Tuning a minibinder against a DUF3223 domain

The target was a bacterial DUF3223 domain-containing protein, or possibly a single domain of one. Its binding site combined helical surfaces with neighbouring loops and a short stretch of strand.

Target sequence: MTKTVSLPNGRTWRPQSAALDHFKDMLNRYADGQRVTDQQDHDDLAALLSVYDAVPGLSETKTGVGVDYFYRDLDREPRPGGVKTSCFYVMRQDGTAVDFSAIKAVRVASA

Starting binder, 66 residues: NSFFFGGFGFSEEERELARRLVIEYLREEGVDDPEEDLIEMLLKMLSEYPAYIKTVDDVRWLLDRQ

Predicted complex (target, then binder):
Amino acid sequence: MTKTVSLPNGRTWRPQSAALDHFKDMLNRYADGQRVTDQQDHDDLAALLSVYDAVPGLSETKTGVGVDYFYRDLDREPRPGGVKTSCFYVMRQDGTAVDFSAIKAVRVASA
Amino acid sequence: NSFFFGGFGFSEEERELARRLVIEYLREEGVDDPEEDLIEMLLKMLSEYPAYIKTVDDVRWLLDRQ
Repeated sequence: MTKTVSLPNGRTWRPQSAALDHFKDMLNRYADGQRVTDQQDHDDLAALLSVYDAVPGLSETKTGVGVDYFYRDLDREPRPGGVKTSCFYVMRQDGTAVDFSAIKAVRVASA
Repeated sequence: NSFFFGGFGFSEEERELARRLVIEYLREEGVDDPEEDLIEMLLKMLSEYPAYIKTVDDVRWLLDRQ
């Protein structure tokens, strides 16, 4: 059975791979160190984050005290051999930041 | 089997291994019966790094950081 990804901002994809494509394409539109400045991209990331943070049993959320903005940057712990990956980060309103895996979040959001 | 240049895509043997590793990764993540489209998309993402995909940890390292 093909699963659907539905976000609270009204975005929906079927199958799950279409959602993965969406967020991979979004990441590729930004450079390392760049804030997510497109309002629709921000709204999609915030919606995805809210689904990720709603998983029961979590004692701490990626949202924290509130999202200020999202940005793209390199993984803080790159692997030996020169392989480097980038991901989205959540900058919170208190100035703390945490990485946010879109792949994991899409998997959580799939039904 | 496909022909590739400069690290584009998997050889047939690399793809077969990567597919088994992706399925194992998903099982470890609690996805017991992954949809084929999910497997294929993850393989597409991993195909940018074919020489680095030897274990489930390599798959996890590349996927969890995106």

In the starting model, the binder's second helix lay against target S17, L20, D21 and K24. Its third helix and tail reached the target loop around R79, as well as I103 and K104, while its first helix met target R107. All structures here, and all gains, losses and ties, were computed rather than measured. Each trial mutated the best design so far, called the reference, and was compared with it.

Trial 1, Y25R, gave a poorer predicted binder. The tyrosine, in the binder's first helix, had only grazed target R107, and the mutant could not be placed reliably on the target. A positive charge so near R107 may have been unfavorable.

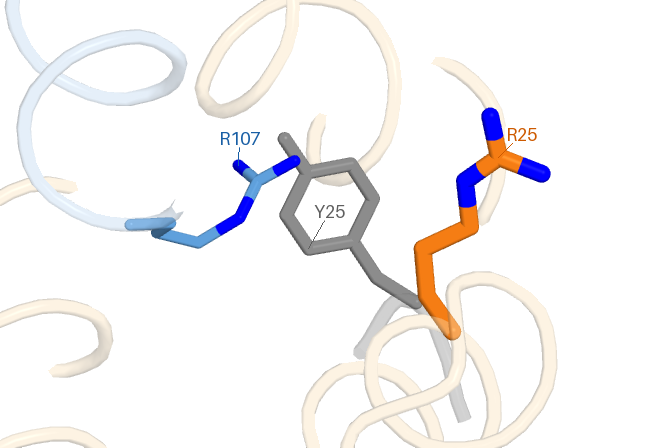
Y25R near target R107, with the old side chain in gray, the new one in orange and the target in blue. In every panel, a dashed line is a polar contact in that particular model; the text follows the consensus of the predictions, so the two can differ.

In trial 2, R65P made a far poorer predicted binder. The tail arginine had rested against target D75 and formed a salt bridge with it, whereas the mutant had no dependable modelled arrangement. Besides removing the charge, proline restricts the backbone and lacks an amide hydrogen, which may have distorted the tail.

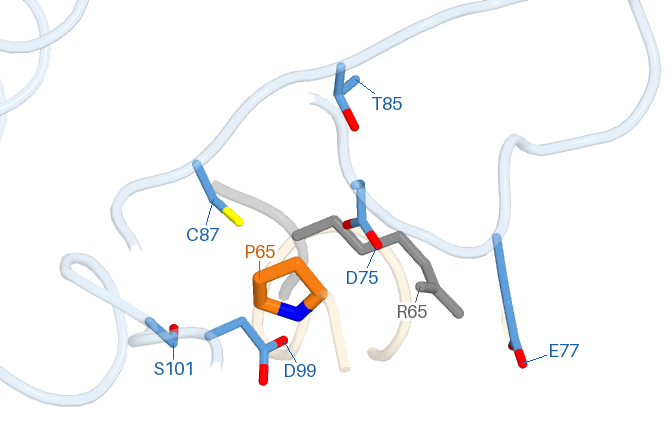
R65P with target D75, E77, T85 and S101.

Trial 3 tested L42G, a far poorer predicted binder. This second-helix leucine had only brushed target L20 and I103, yet no convincing complex emerged without it. Glycine leaves a cavity and favors helices poorly, so the damage may have been to the binder's own fold.

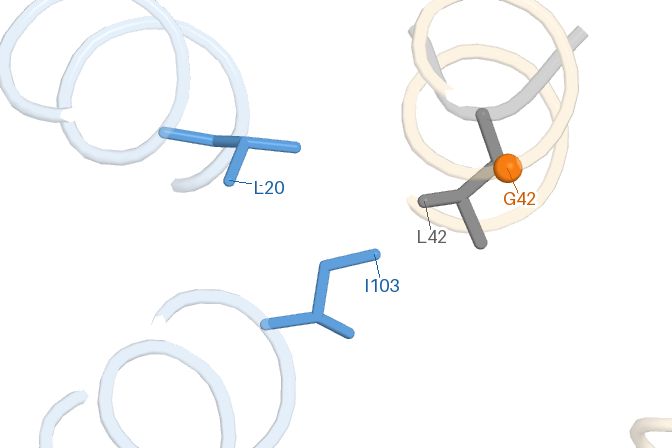
L42G beside target L20 and I103.

E29S, in trial 4, yielded a comparable predicted binder and was not kept. The first-helix glutamate had packed against target R107 in a salt bridge. Serine hydrogen-bonded to that arginine instead, and binder Y25 replaced V31 in packing against it, which perhaps compensated.

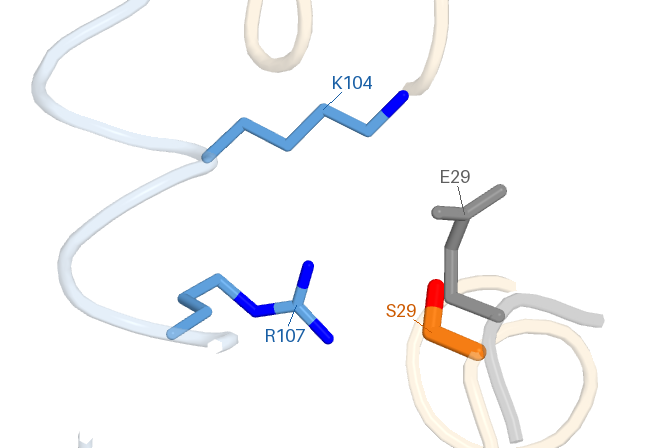
E29S with target K104 and R107.

Trial 5 combined E29A+Q66Y and produced a far poorer predicted binder, with no trustworthy placement. Alanine could not keep the salt bridge to target R107. The terminal Q66 had packed against target I103 and made backbone-to-backbone hydrogen bonds with A102 and I103, a fit that a bulky ring may have upset. Neither mutation was tested alone.

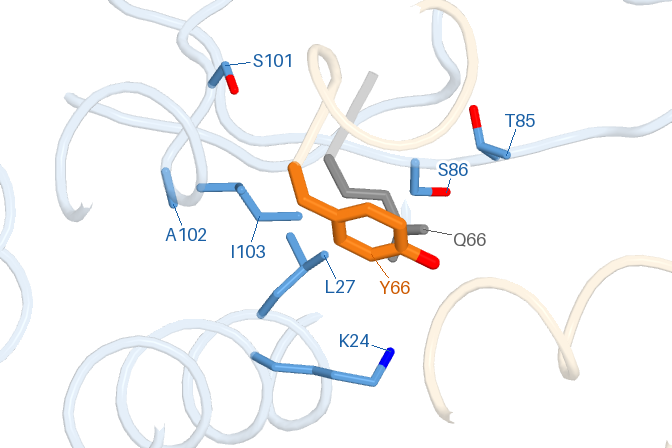
Q66Y among target K24, T85, A102 and I103.

With M45I+W61Y, trial 6 gave a better predicted binder, which became the reference. In the second helix, M45 had touched target K24 and I103, and isoleucine kept only I103. In the third helix, W61 had lain against target E77, P78 and R79. Tyrosine packed against P78, R79 and G82 and hydrogen-bonded to the backbone of R79 and V83. Binder D58 gained a salt bridge to target R79, while binder D64 lost its bridge to K104. A smaller ring bearing a hydroxyl plausibly suited this loop, although the credit belonged to the pair.

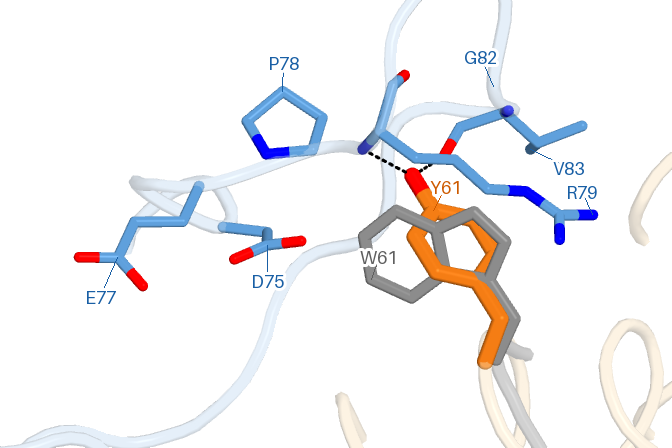
W61Y against target P78, R79, G82 and V83.

Trial 7, P50A, resulted in a better predicted binder and was carried forward. Neither residue at this binder loop position made lasting contact with the target. Elsewhere, binder K44 gained a salt bridge to target D21, and binder E48 lost its bridge to K24. That exchange did not clearly explain the gain, though removing proline may have relaxed the loop.

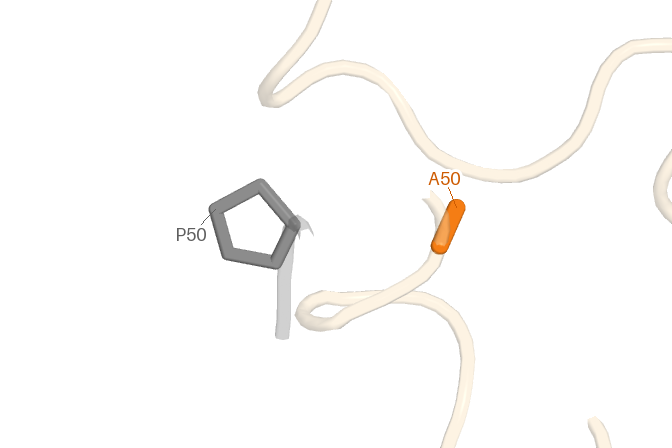
P50A, with the old binder laid onto the new pose and no target residue close enough to draw.

In trial 8, R65H made a better predicted binder and joined the reference. Histidine gave up arginine's salt bridge to target D75 and hydrogen bond to the E77 backbone, but its own backbone still bonded to T85. Binder Y61 now hydrogen-bonded to D75, and binder E48 regained its bridge to K24. The arginine was therefore dispensable here, suggesting that proline's earlier cost came from its backbone.

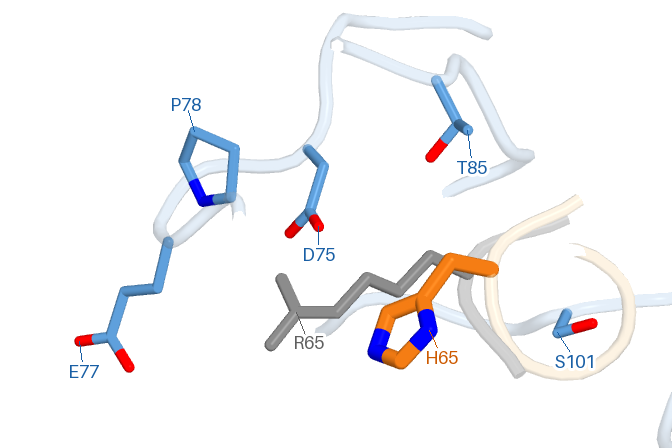
R65H with target D75, E77 and T85.

Trial 9 introduced I45F, a poorer predicted binder. In this reference the isoleucine leaned on target K24, and phenylalanine reached L20 and I103 as well. However, binder E48 lost its bridge to K24, and binder L63 lost its packing against I103. The larger ring seemed to gain contacts at its neighbours' expense.

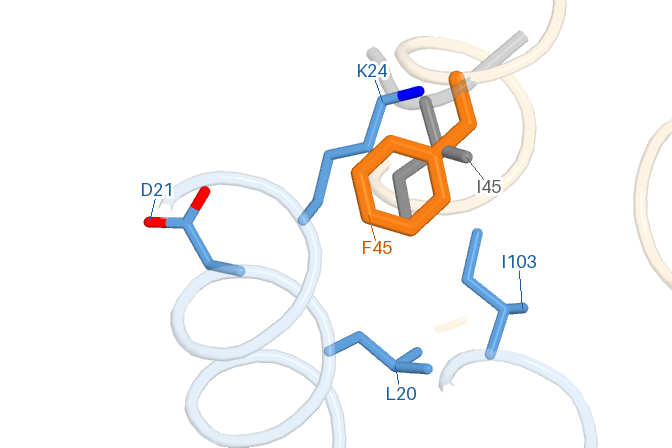
I45F among target L20, D21, K24 and I103.

D58W, in trial 10, was a far poorer predicted binder. The third-helix aspartate had formed a salt bridge with target R79, and the mutant's position on the target was uncertain. Lost charge pairing, added bulk or both could have been responsible.

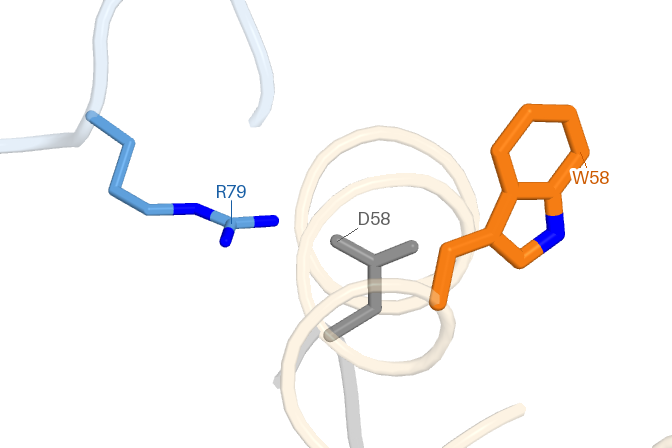
D58W near target R79, with the variant laid onto the earlier design's pose.

Trial 11, Y61E+L63Y, led to a poorer predicted binder. Glutamate at 61 lost the hydrogen bond to target D75 and the packing against V83, and scarcely reached R79. Binder D58 also lost its bridge to R79. Tyrosine at 63 preserved leucine's packing against target I103 and backbone bond to S101, so the contacts pointed toward position 61 without proving it responsible.

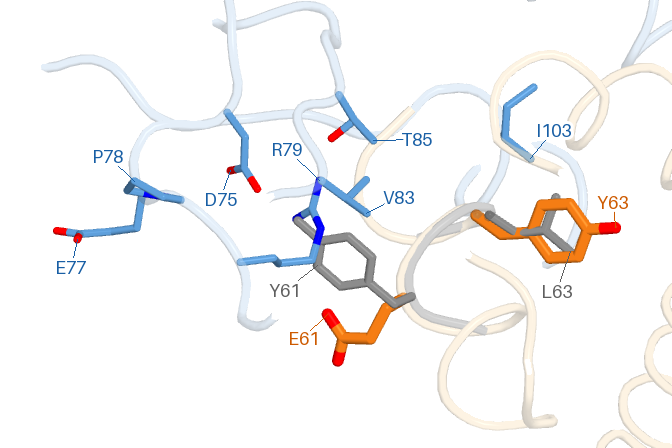
Y61E+L63Y with target D75, R79, V83 and I103.

In trial 12, E35S+D64E gave a similar predicted binder, and the reference stayed. Serine dropped the hydrogen bonds that the binder's loop glutamate had made to target M1 and T2. The longer acid at 64, in the third helix, kept aspartate's contacts and added a salt bridge to target K104. The effects may have cancelled, or both may have been small.

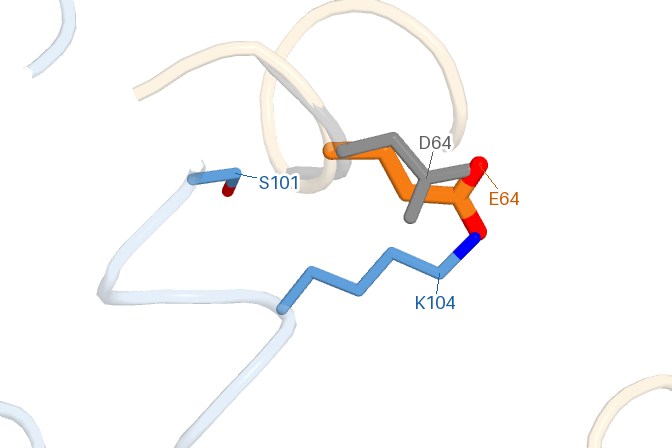
D64E beside target S101 and K104.

Trial 13 tested E29R and returned a far poorer predicted binder, for which no reliable complex was found. By then E29 made only glancing contact with target R107. Since serine had been tolerated earlier, repulsion between the arginines or crowding seemed a likelier cause than loss of the acid.

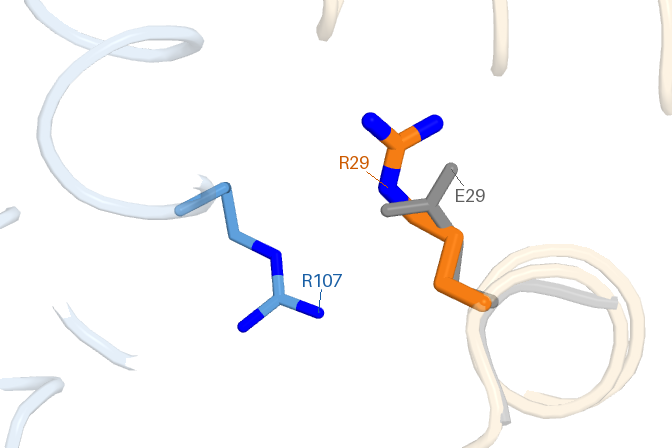
E29R near target R107, with the variant laid onto the earlier design's pose.

E35Q+D57E, in trial 14, was about as good a predicted binder as the reference and was not adopted. Glutamine lost the hydrogen bonds to target M1 and T2, while either acid at third-helix position 57 merely skimmed R79. Together with trial 12, this suggested that bonds to the target's N-terminus contributed little.

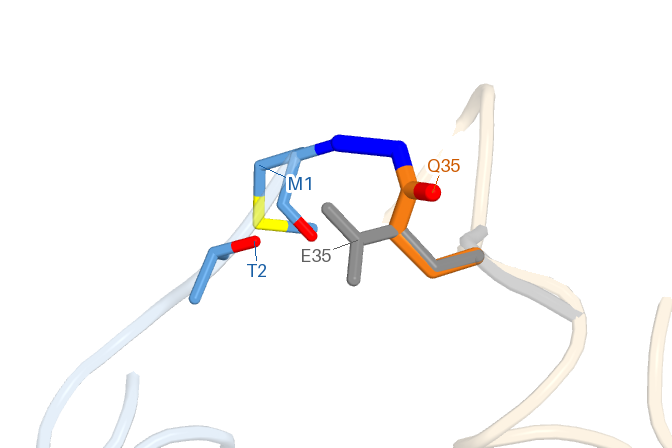
E35Q with target M1 and T2.

Trial 15, L38H, produced a poorer predicted binder. The second-helix leucine had sat loosely among target Q16, S17, L20 and R107. Histidine packed against Q16 and R107 and hydrogen-bonded to Q16, but binder E48 lost its bridge to K24 and binder D64 its backbone bond to S101. A polar ring in this partly nonpolar spot may have shifted the whole binder.

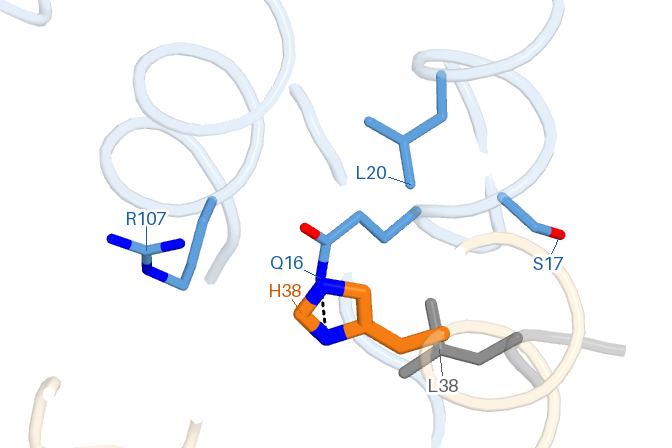
L38H among target Q16, S17, L20 and R107.

In trial 16, D58K+L63A made a far poorer predicted binder that could not be positioned with confidence. Lysine put a positive charge where aspartate had paired with target R79, and alanine removed most of the side chain that had met I103. The result agreed with a need for an acid at 58, but either mutation could have contributed.

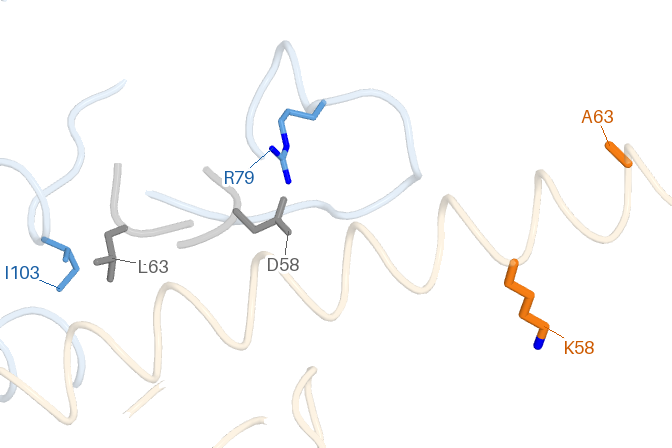
D58K+L63A near target R79 and I103, with the variant laid onto the earlier design's pose.

Trial 17 paired D57E+Y61M, giving a far poorer predicted binder. Position 57 lost its faint contact with target R79. Methionine lay along target P78, R79 and P80 but lacked tyrosine's contacts with D75 and V83, and the salt bridges from binder D58 and E48 disappeared. Because D57E had been tolerated in another pair, loss of the tyrosine was the likelier cause.

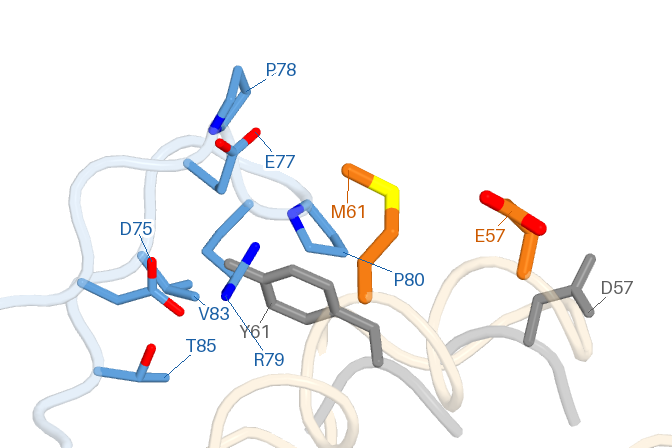
D57E+Y61M with target D75, P78, R79, P80 and V83.

Y49F, in trial 18, gave a roughly equivalent predicted binder and was not retained. Both rings at this binder loop position rested on target V83 and T85, so the hydroxyl appeared unnecessary.

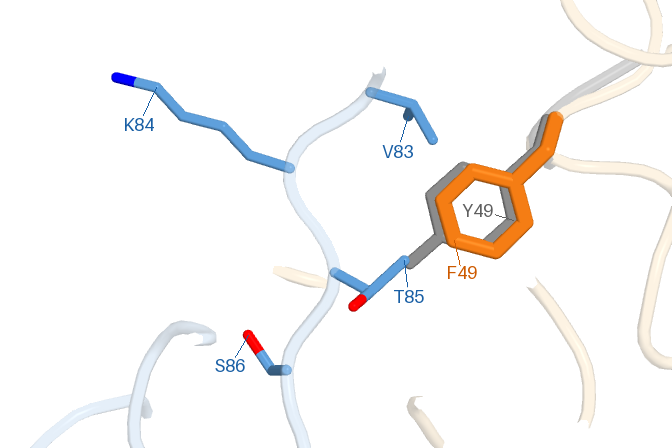
Y49F against target V83, K84, T85 and S86.

Trial 19, D37S+K44N, yielded a comparable predicted binder, leaving the reference unchanged. These second-helix mutations removed a hydrogen bond to target S17 and a salt bridge to D21, respectively. Such polar contacts may have been worth little because water competes for the same groups.

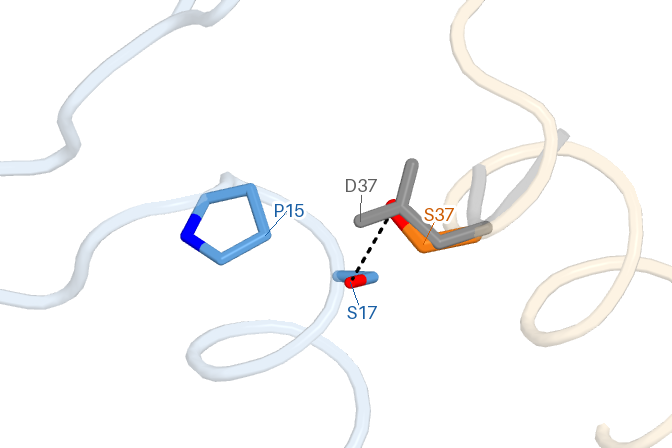
D37S beside target P15 and S17.

The best design overall was the reference from trial 8, carrying M45I+P50A+W61Y+R65H. It was a far better predicted binder than the starting design.

Final binder: NSFFFGGFGFSEEERELARRLVIEYLREEGVDDPEEDLIEMLLKILSEYAAYIKTVDDVRYLLDHQ

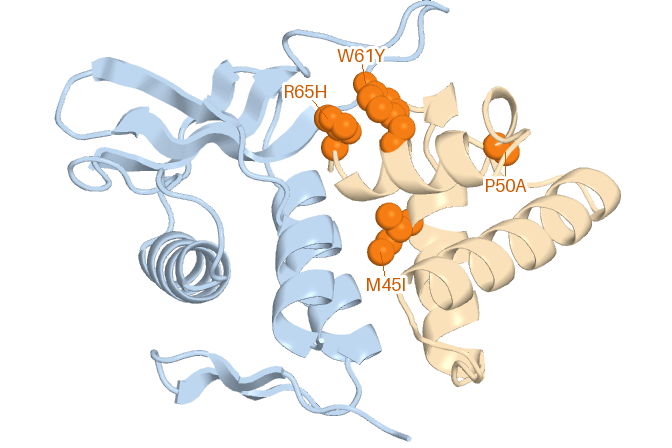
The whole final complex, with the target in pale blue, the binder in pale orange and the side chains that differ from the start as orange spheres.

Against this target, the predictions favored a binder that engaged the loop around R79, with aspartate at binder position 58 to pair with that arginine and tyrosine at 61 to pack against R79 and V83 and bond to D75. Every variant that replaced this aspartate or tyrosine fared worse, though most carried a second mutation. The favored binder also had alanine at 50, histidine at 65, and a backbone from 63 to 65 able to hydrogen-bond to target S101 and T85. Nonpolar packing came from binder I45 on target K24, L63 on I103, and either tyrosine or phenylalanine at 49 on V83 and T85. Binder M41, Y52 and L62 added packing and E48 bridged to target K24, but these positions were never varied.

The predictions tolerated neutral polar residues at binder positions 29, 35, 37 and 44. They disfavored arginine at 25 or 29 near target R107, proline at 65, phenylalanine at 45, and histidine or glycine in place of the leucines at 38 and 42, respectively. Along the second helix, they preferred medium-sized aliphatic side chains at 38 and 45 even to rings that touched more of the target.